# Antibody Fv variants against a Myxococcota blue (type 1) copper domain-containing protein

Target sequence: MRLPLALSVLLATTACGGDDGGGTAVDAPSSTVARVQCGGATIAGTVTAPGFAFTPMATTISVGQVVQFMMPATHNAISDEGLFTADFNATVCYRFDAARTYPFHCGPHGFTGTIVVQ

Starting Fv, numbered sequentially along each chain: VH: EVQLVESGGGLVQPGGSLRLSCAASGYTFSDYTIHWVRQAPGKGLEWIGGIFPRNGRTIFSPKFKGRFTISADTSKNTAYLQMNSLRAEDTAVYYCARMKEPMAFDYWGQGTLVTVSS VL: DIQMTQSPSSLSASVGDRVTITCRASSSSIYNYLHWYQQKPGKAPKLLIYSTSSLQSGVPSRFSGSRSGTDFTLTISSLQPEDFATYYCQQGYDYRTGYTFGQGTKVEIK

Modelled complex:
């Protein structure tokens, strides 16, 4: 399993949205989404992709809860803002510490999903 | 039966523009990405980019981003390749292809020839 | 980008021969996302093998694929006259720098 190393804040990180799967600490500091070990975590939602769609398409959780991404060989999950990734064939977990919506997509195929943190 | 049919190729002068079409049938168009791949005479295959028709999201080889754009019209089951600022080295047969999981191209059109010559 | 280097560039073989074609990836990070295509003159490529070793529907079982490290192999167990073609490998993992194809291997019937 590999995480993108592009967690760095884009230098044009002000209100400008950038096209990269790696610019994470732009306007959403990396402290708001944290990679955690899936073992020992209480999983509040699980995202899969059995077809050309994320299941569920929207995952609603509370601040501080953990989402597990279980990606098949055929799809990955890439944060639109560069804040998290789940590679092909990976199971990874992230804790979301800010109340907002986090959009993501499959890199090769473009279908979208959201983590809705309330 | 899955079919892809390219059209719109022809002779164009350097610096010109051309739009290619890829008409798809025999499957649910909005469920699969459509990609453009070209082959210069006597040469190998080169991936250009692709589109997910359901939401219009594209991916591109960095080589072509900016000069070429890809779009789709789901009411016509058709994808398009807009090529601008054409150069002699853009002379090729242009194929459209449907992407199969995991990121292989399972159905191809028969191609359309673009010749860029003064 | 991830370079795919095929060998040999061409070969001649007789009907019935066992033929192997190798595709080397410049990075192990492509995992099993390696696919093989056959292209006959004047025709579009045809998918033969996907995910290293999975046979595409309608493809004869004499075709097979395997991997050792970054070396991927297409094997034709008993070459037939209709197998005269050029064969390409393609990595399907690194879409960010671009999906890439090998340069091709032309198989000629002696």
């Amino acid at each position: 399993m590999r995480l993108p190393l592009a967690l760095s804040v884009l230098l044009a990180t002000t209100a400008c949205g950038g096209d990269d799967g790696g610019g994470t600490a732009v306007d959403a500091p990396s402290s708001t989404v944290a990679r955690v070990q899936c073992g020992g975590a209480t999983i509040a939602g699980t995202v899969t992709a059995p077809g050309f769609a994320f299941t569920p398409m929207a995952t609603t959780i509370s601040v501080g809860q953990v989402v597990q991404f279980m990606m098949p060989a055929t799809h990955n999950a890439i944060s639109d803002e560069g804040l998290f990734t789940a590679d092909f064939n990976a199971t990874v977990c992230y804790r979301f510490d800010a109340a907002r919506t986090y959009p993501f997509h499959c890199g090769p195929h473009g279908f979208t999903g959201t983590i809705v943190v309330q | 039966e899955v079919q892809l049919v390219e059209s719109g190729g022809g002779l164009v002068q350097p610096g010109g523009s051309l739009r290619l079409s890829c008409a798809a049938s025999g499957y649910t168009f909005s469920d699969y990405t459509i990609h453009w791949v070209r082959q210069a005479p006597g040469k190998g295959l080169e991936w250009i980019g692709g589109i997910f028709p359901r939401n219009g999201r594209t991916i591109f080889s960095p080589k072509f981003k900016g000069r070429f754009t890809i779009s789709a019209d789901t009411s016509k089951n058709t994808a398009y390749l807009q090529m601008n600022s054409l150069r002699a080295e853009d002379t090729a047969v242009y194929y459209c292809a449907r992407m199969k999981e995991p990121m292989a191209f399972d159905y191809w059109g028969q191609g359309t020839l673009v010749t860029v010559s003064s | 980008d991830i370079q795919m280097t095929q060998s040999p560039s061409s070969l001649s073989a007789s009907v019935g021969d066992r033929v192997t074609i190798t595709c080397r990836a410049s990075s192990s990070s492509i995992y099993n996302y390696l696919h093989w295509y056959q292209q006959k003159p004047g025709k579009a490529p045809k998918l033969l093998i996907y995910s290293t070793s999975s046979l595409q529907s309608g493809v004869p079982s004499r075709f097979s694929g395997s991997r050792s490290g970054t070396d991927f192999t297409l094997t034709i167990s008993s070459l037939q006259p209709e197998d005269f073609a050029t064969y390409y490998c393609q990595q399907g993992y690194d879409y960010r720098t671009g999906y890439t194809f090998g340069q091709g291997t032309k198989v000629e019937i002696k």

Every structure and binding outcome described here was predicted by computation, and none was measured.

## 1. VH F52L and VL Y93R

In the starting design, VH Phe52 in CDR-H2 lay against target His109, Gly110 and Phe111. VL Tyr93 in CDR-L3 hydrogen-bonded to target Asp87 and contacted Asp87 and Phe88. The double mutant scored above the start and became the parent.

VH Leu52 kept all three contacts. VL Arg93 formed a salt bridge with target Asp87 while still touching Phe88, which VL Tyr95 now also reached. Charge pairing plausibly helped, although the two mutations were not separated.

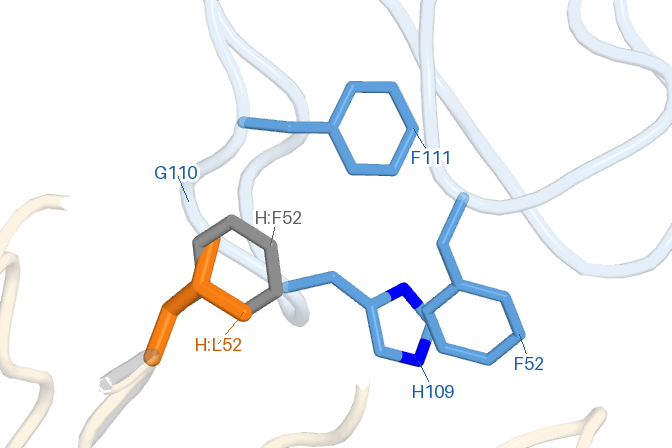
VH F52L beside target Phe52, His109, Gly110 and Phe111, with the old side chain gray, the new one orange and target residues blue. These views use one predicted model apiece and draw its polar contacts as dashes; a bond that most other predictions lack is treated as absent in the text.

## 2. VL Y95H and Y99V

VL Tyr95 hydrogen-bonded to target Asn76 and packed against Phe88, Gly107 and Pro108, while VL Tyr99 only grazed Pro108. This variant was a poorer predicted binder than the parent.

The Fv adopted a different pose. VL His95 met target His105 and Gly110 and hydrogen-bonded to the Gly107 backbone, and VL Val99 made no stable contact. The shorter histidine probably could not span the surface that tyrosine had covered.

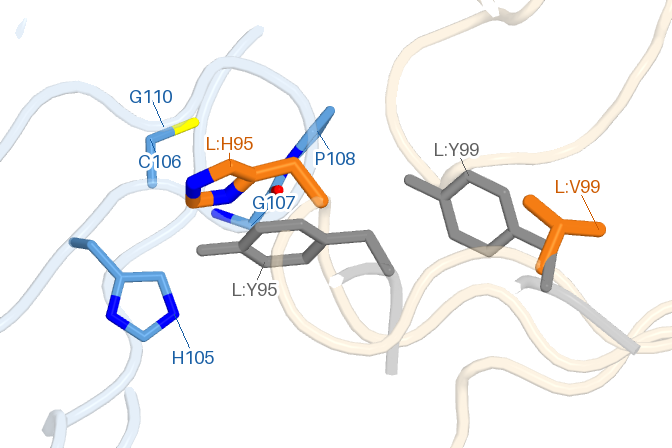
VL Y95H and Y99V near target His105, Gly107, Pro108 and Gly110, with the parent superposed on the variant.

## 3. VL R93V

VL Arg93 paired with target Asp87 and rested on Phe88. Replacing it with valine was expected to reduce affinity sharply.

No reliable binding pose emerged. Valine is short and cannot hydrogen-bond through its side chain, so this single mutation suggested a need for a long, polar partner for target Asp87, as both tyrosine and arginine had been.

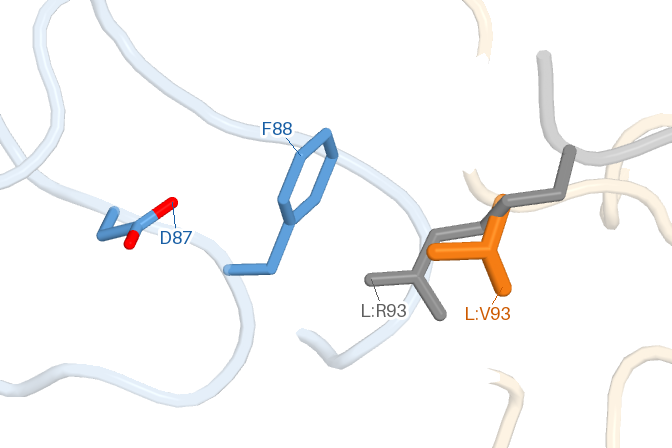
VL R93V with target Asp87 and Phe88.

## 4. VH T33Y and VL Y95F

VH Thr33 in CDR-H1 touched target His109, and VL Tyr95 linked target Asn76 with Phe88, Gly107 and Pro108. The variant scored far below the parent.

The pose shifted. VH Tyr33 reached target Phe52 and bonded to the His109 backbone, but VH Tyr32 lost target Phe52, and VH Leu52 lost His109 and Phe111. VL Phe95, lacking the hydroxyl for target Asn76, settled against His105, Gly107 and Gly110. Crowding at VH position 33, the missing hydroxyl, or both may have been responsible.

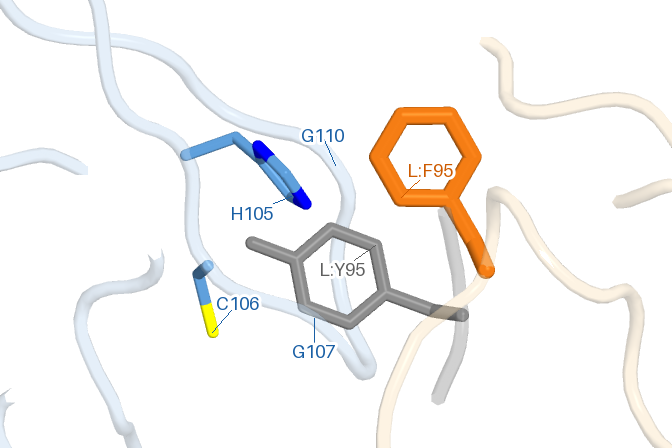
VL Y95F near target His105, Cys106, Gly107 and Gly110, with the parent superposed on the variant.

## 5. VH T33H and R54L

VH Thr33 sat against target His109, and VH Arg54 in CDR-H2 hydrogen-bonded to the backbone of target Phe52. Together, these mutations gave a much poorer predicted binder.

The complex could not be modelled with confidence. Leucine cannot supply arginine's side-chain hydrogen bond, and histidine may have been too bulky at VH position 33, but their separate effects were unresolved.

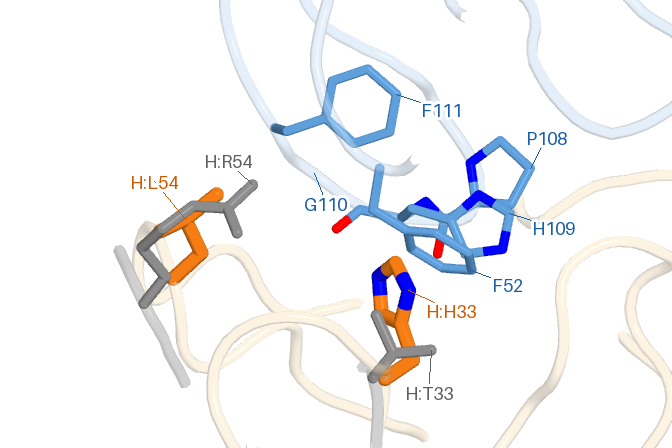
VH T33H and R54L superposed on the parent's pose, near target Phe52, Pro108, His109, Gly110 and Phe111.

## 6. VL R93D and Y99Q

VL Arg93 provided the salt bridge to target Asp87, whereas VL Tyr99 lay at the fringe of target Pro108. By the score, the variant was markedly inferior.

No dependable pose was found. Aspartate at VL position 93 would face another carboxylate, probably turning attraction into repulsion. The contribution of VL Y99Q could not be distinguished.

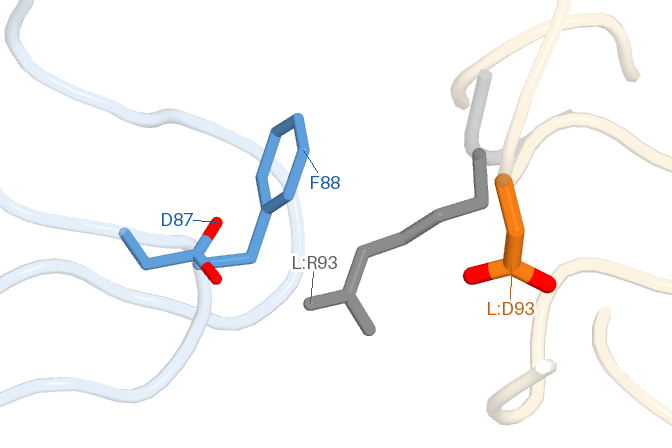
VL R93D superposed on the parent's pose, beside target Asp87 and Phe88.

## 7. VH R57L

VH Arg57 in CDR-H2 formed a salt bridge with target Asp80, hydrogen-bonded to His105, and lay along His105, Gly110 and Thr112. Leucine here was expected to reduce affinity greatly.

The prediction settled on no convincing pose. Leucine has neither the reach nor the polar tip of arginine, which implicated the interactions with target Asp80 and His105 as an anchor.

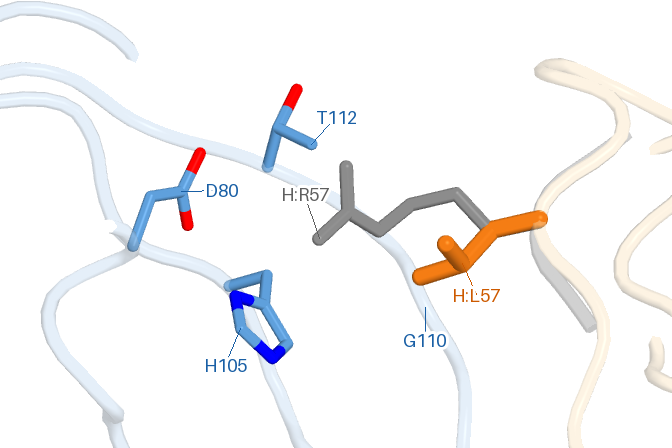
VH R57L with target Asp80, His105, Gly110 and Thr112.

## 8. VH N55V and R57T

VH Asn55 in CDR-H2 hydrogen-bonded to the backbone of target Gly110, and nearby VH Arg57 engaged target Asp80 and His105. The pair scored far below the parent.

In a displaced pose, VH Val55 merely brushed target Phe52, and VH Thr57 retained only Gly110. VL Asp94 gained contacts with target Ile78 and His105, but these apparently did not offset the lost polar interactions of CDR-H2.

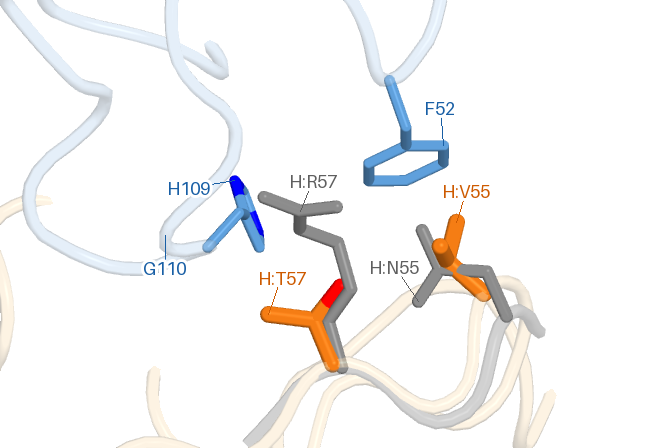
VH N55V and R57T near target Phe52, His109 and Gly110, with the parent superposed on the variant.

## 9. VH D31T and L52Y

VH Asp31 in CDR-H1 had marginal contact with target Phe52, and VH Leu52 covered target His109, Gly110 and Phe111. The resulting Fv was a far poorer predicted binder.

Both new residues kept the same partners, and only the bond from VH Arg54 to the target Phe52 backbone disappeared. The contacts did not explain so large a drop. Since phenylalanine had been accommodated at VH position 52, tyrosine's hydroxyl was one possible cause.

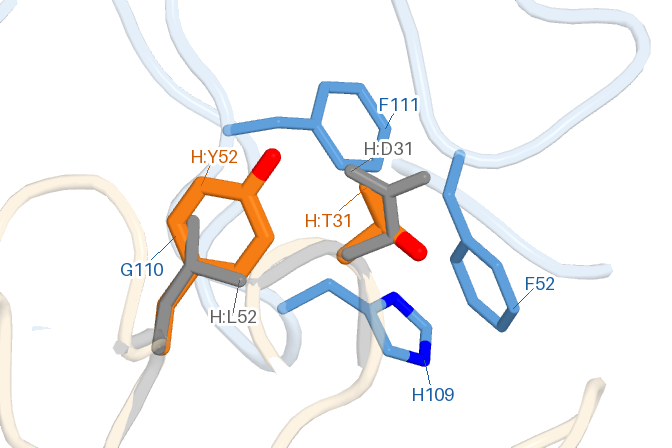
VH D31T and L52Y near target Phe52, His109, Gly110 and Phe111, with the parent superposed on the variant.

## 10. VH P102F

VH Pro102 in CDR-H3 rested on target Thr74. Phenylalanine was expected to enhance affinity, and this variant became the parent.

VH Phe102 contacted target Ala73 as well as Thr74. VH Met99 now reached target Pro108, and VH Lys100 made a backbone hydrogen bond to His109. Meanwhile, VH Leu52 lost target His109, VH Ile59 lost Pro108, and VH Arg54 lost its bond to target Phe52. Removing proline's backbone constraint may have let CDR-H3 seat more closely.

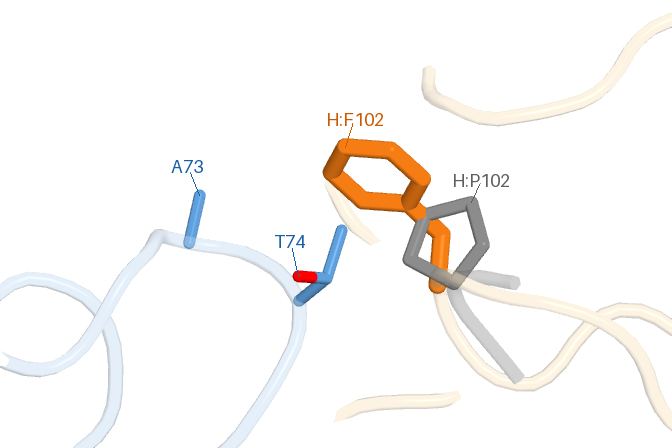
VH P102F with target Ala73 and Thr74, with the parent superposed on the variant.

## 11. VH M99L and K100E

In CDR-H3, VH Met99 touched target Pro108, and VH Lys100 bonded through its backbone to His109. The double mutant was superior by the score and was carried forward.

Both interactions persisted. VL Tyr33 gained a hydrogen bond to target Asn89, while VH Phe102 no longer touched Ala73. The mutated residues acquired no new partners, so the benefit may have been indirect and could not be assigned to either one.

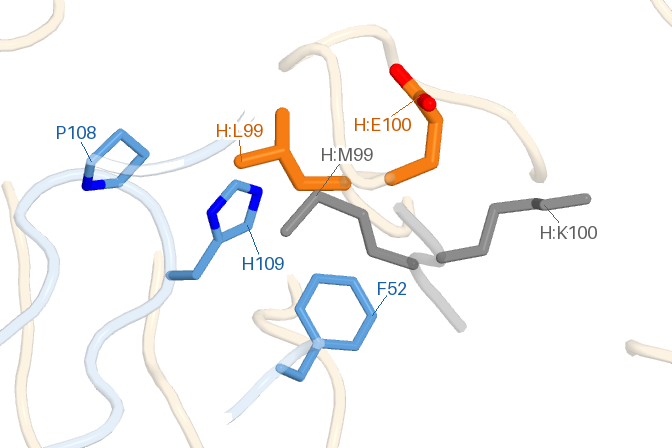
VH M99L and K100E with target Phe52, Pro108 and His109.

## 12. VH M103W and VL R96H

VH Met103 in CDR-H3 nestled among target Phe88, Pro108 and His109, and VL Arg96 in CDR-L3 contacted target Asp20. These mutations were expected to reduce affinity substantially.

VH Trp103 kept its neighbors and added packing and a hydrogen bond at target Thr74. However, VL Tyr33 lost target Ala73, VH Leu99 lost Pro108, and VL His96 had no lasting partner. The rigid indole may have crowded adjacent residues, though losing the positive charge near target Asp20 could also have mattered.

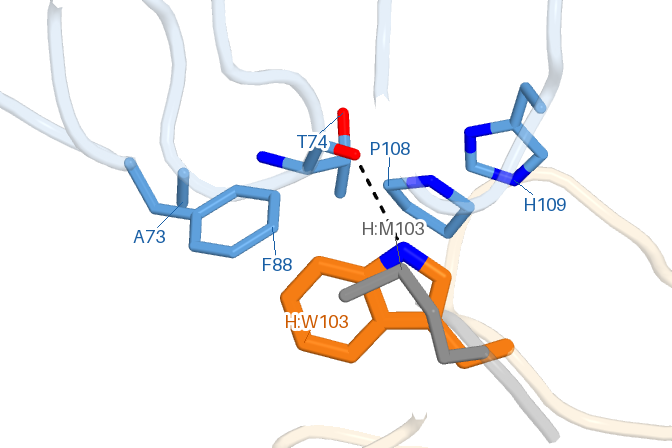
VH M103W with target Ala73, Thr74, Phe88, Pro108 and His109.

## 13. VL Y95V and Y99D

VL Tyr95 bridged target Asn76, Phe88, Gly107 and Pro108, and VL Tyr99 skimmed Pro108. The variant scored far below the parent.

Neither replacement maintained contact with the target. The pose moved, and VL Tyr33 lost target Phe88 and its hydrogen bonds to Ala73 and Asn89. All three variants lacking VL Tyr95 had changed pose, suggesting that it helped orient the Fv, although each carried a second mutation.

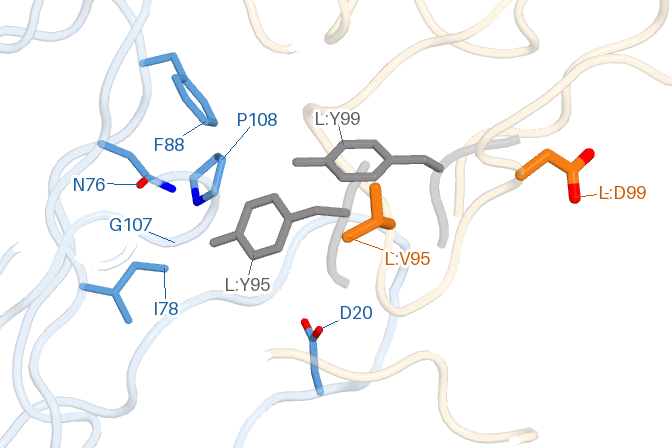
VL Y95V and Y99D with target Asp20, Asn76, Ile78, Phe88, Gly107 and Pro108.

## 14. VH T33R and R57K

VH Thr33 contacted target His109, while VH Arg57 paired with target Asp80 and lay against His105 and Gly110. A much poorer predicted binder resulted.

The Fv shifted, leaving VH Arg33 only loosely against target Gly107 through Gly110 and VH Lys57 without a persistent contact. VH Leu52 also lost target Phe111. Positive charge alone may not substitute for arginine's reach and flat guanidinium group at VH position 57, although VH T33R could itself have displaced the interface.

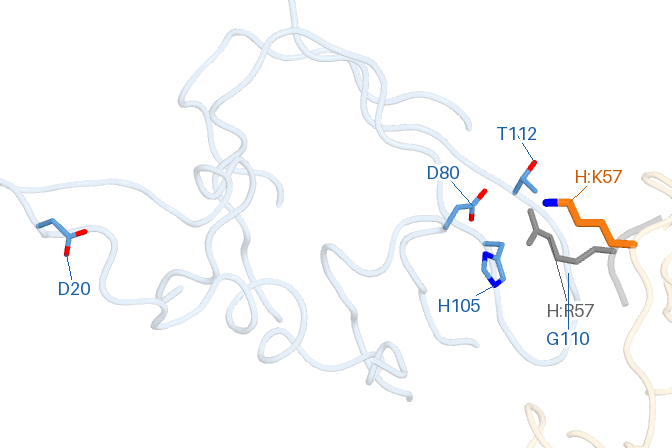
VH R57K with target Asp20, Asp80, His105, Gly110 and Thr112.

## 15. VH T33Y and VL R96N

VH Thr33 and VL Arg96 touched target His109 and Asp20, respectively. This combination was strongly inferior by the score.

VH Tyr33 contacted target Pro108 and His109, and VL Asn96 disengaged. VH Glu101 gained hydrogen bonds, but VH Leu52 lost target Phe111, VH Arg57 lost Gly110, and VL Tyr33 lost Asn89. As in variants 4 and 14, a larger residue at VH position 33 coincided with loss of the Phe111 contact, consistent with crowding of CDR-H2.

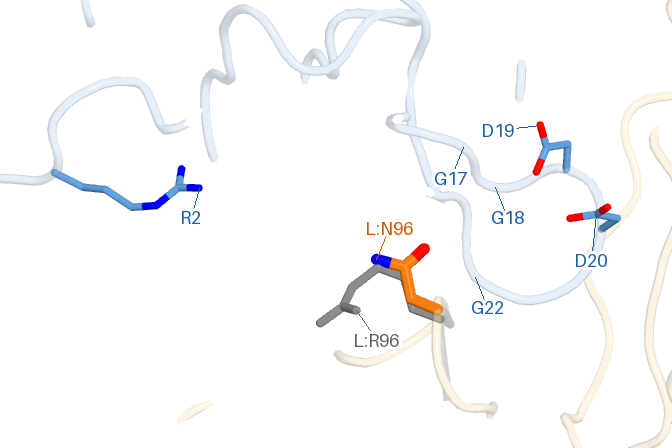
VL R96N with target Arg2, Gly17, Gly18, Asp19, Asp20 and Gly22.

## 16. VH Y32V and F102T

VH Tyr32 in CDR-H1 packed against target Phe52, and VH Phe102 against target Thr74. Predicted affinity was essentially unchanged, and the parent was retained.

VH Val32 preserved its contact, whereas VH Thr102 scarcely reached target Thr74. VH Glu101 gained hydrogen bonds to target His75 and His109, and VL Tyr33 lost its bond to Asn89. Neither aromatic ring appeared essential, supporting the idea that the gain in variant 10 came partly from removing proline.

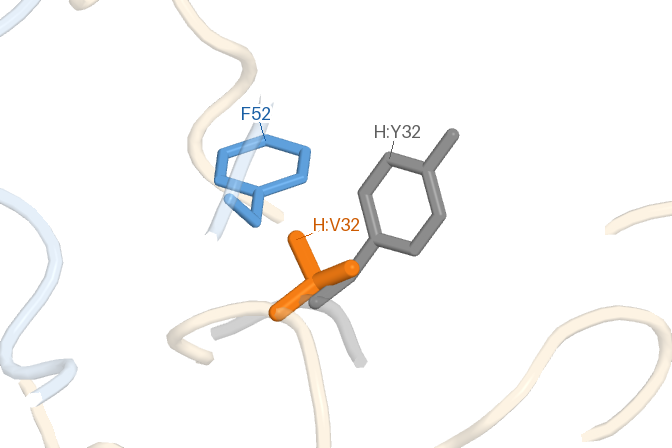
VH Y32V with target Phe52.

## 17. VH E100V and VL Y33F

VH Glu100 made a backbone hydrogen bond to target His109. VL Tyr33 in CDR-L1 hydrogen-bonded to target Asn89 and the Ala73 backbone, and contacted Ala73 and Phe88. The variant scored below the parent.

VH Val100 kept the backbone bond, but VL Phe33 retained only the packing against target Ala73, and VH Leu99 lost Pro108. The missing hydroxyl was a likely cause, though an indirect effect of VH E100V remained possible.

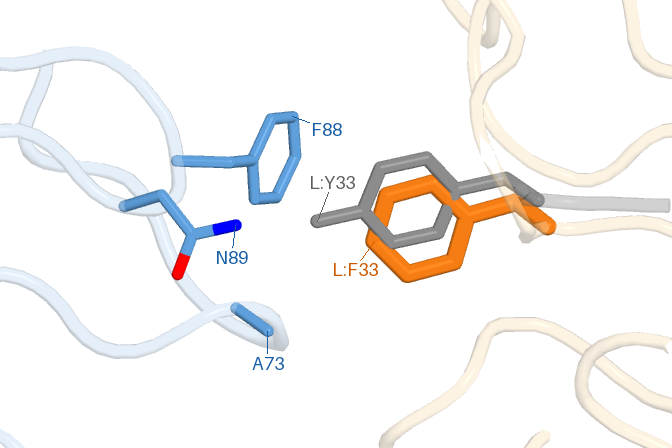
VL Y33F with target Ala73, Phe88 and Asn89.

## Final design and target preferences

Variant 11 was the best overall, combining VH F52L, M99L, K100E and P102F with VL Y93R. It scored far above the starting design and had a confidently predicted interface.

Final sequence: VH: EVQLVESGGGLVQPGGSLRLSCAASGYTFSDYTIHWVRQAPGKGLEWIGGILPRNGRTIFSPKFKGRFTISADTSKNTAYLQMNSLRAEDTAVYYCARLEEFMAFDYWGQGTLVTVSS VL: DIQMTQSPSSLSASVGDRVTITCRASSSSIYNYLHWYQQKPGKAPKLLIYSTSSLQSGVPSRFSGSRSGTDFTLTISSLQPEDFATYYCQQGRDYRTGYTFGQGTKVEIK

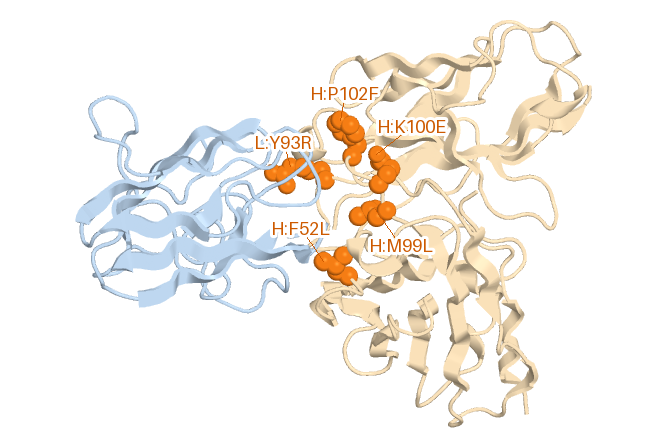
The final complex, with the target pale blue, the Fv pale orange and side chains differing from the start shown as orange spheres.

The predictions favored arginines at VH position 57 and VL position 93, facing target Asp80 and Asp87. These anchors had the clearest support, since a single substitution at either sharply reduced predicted affinity.

Evidence from paired mutations favored tyrosines at VL positions 33 and 95, whose rings met target Phe88 and whose hydroxyls could bond to Ala73, Asn89 and Asn76. It also supported keeping VH Asn55 for the target Gly110 backbone and VL Arg96 near target Asp20. Along target Pro108 to Phe111, the preferred residues were small VH Thr33 and aliphatic VH Leu52, Leu99 and Met103. VH position 100 bound through its backbone, and position 102 did better with phenylalanine than proline, although threonine appeared tolerable.

The predictions argued against shortening or neutralizing the arginine anchors, placing an acid opposite target Asp87, removing the two tyrosine hydroxyls, or enlarging VH positions 33 and 103. Added contacts were of little predicted value when they displaced existing ones.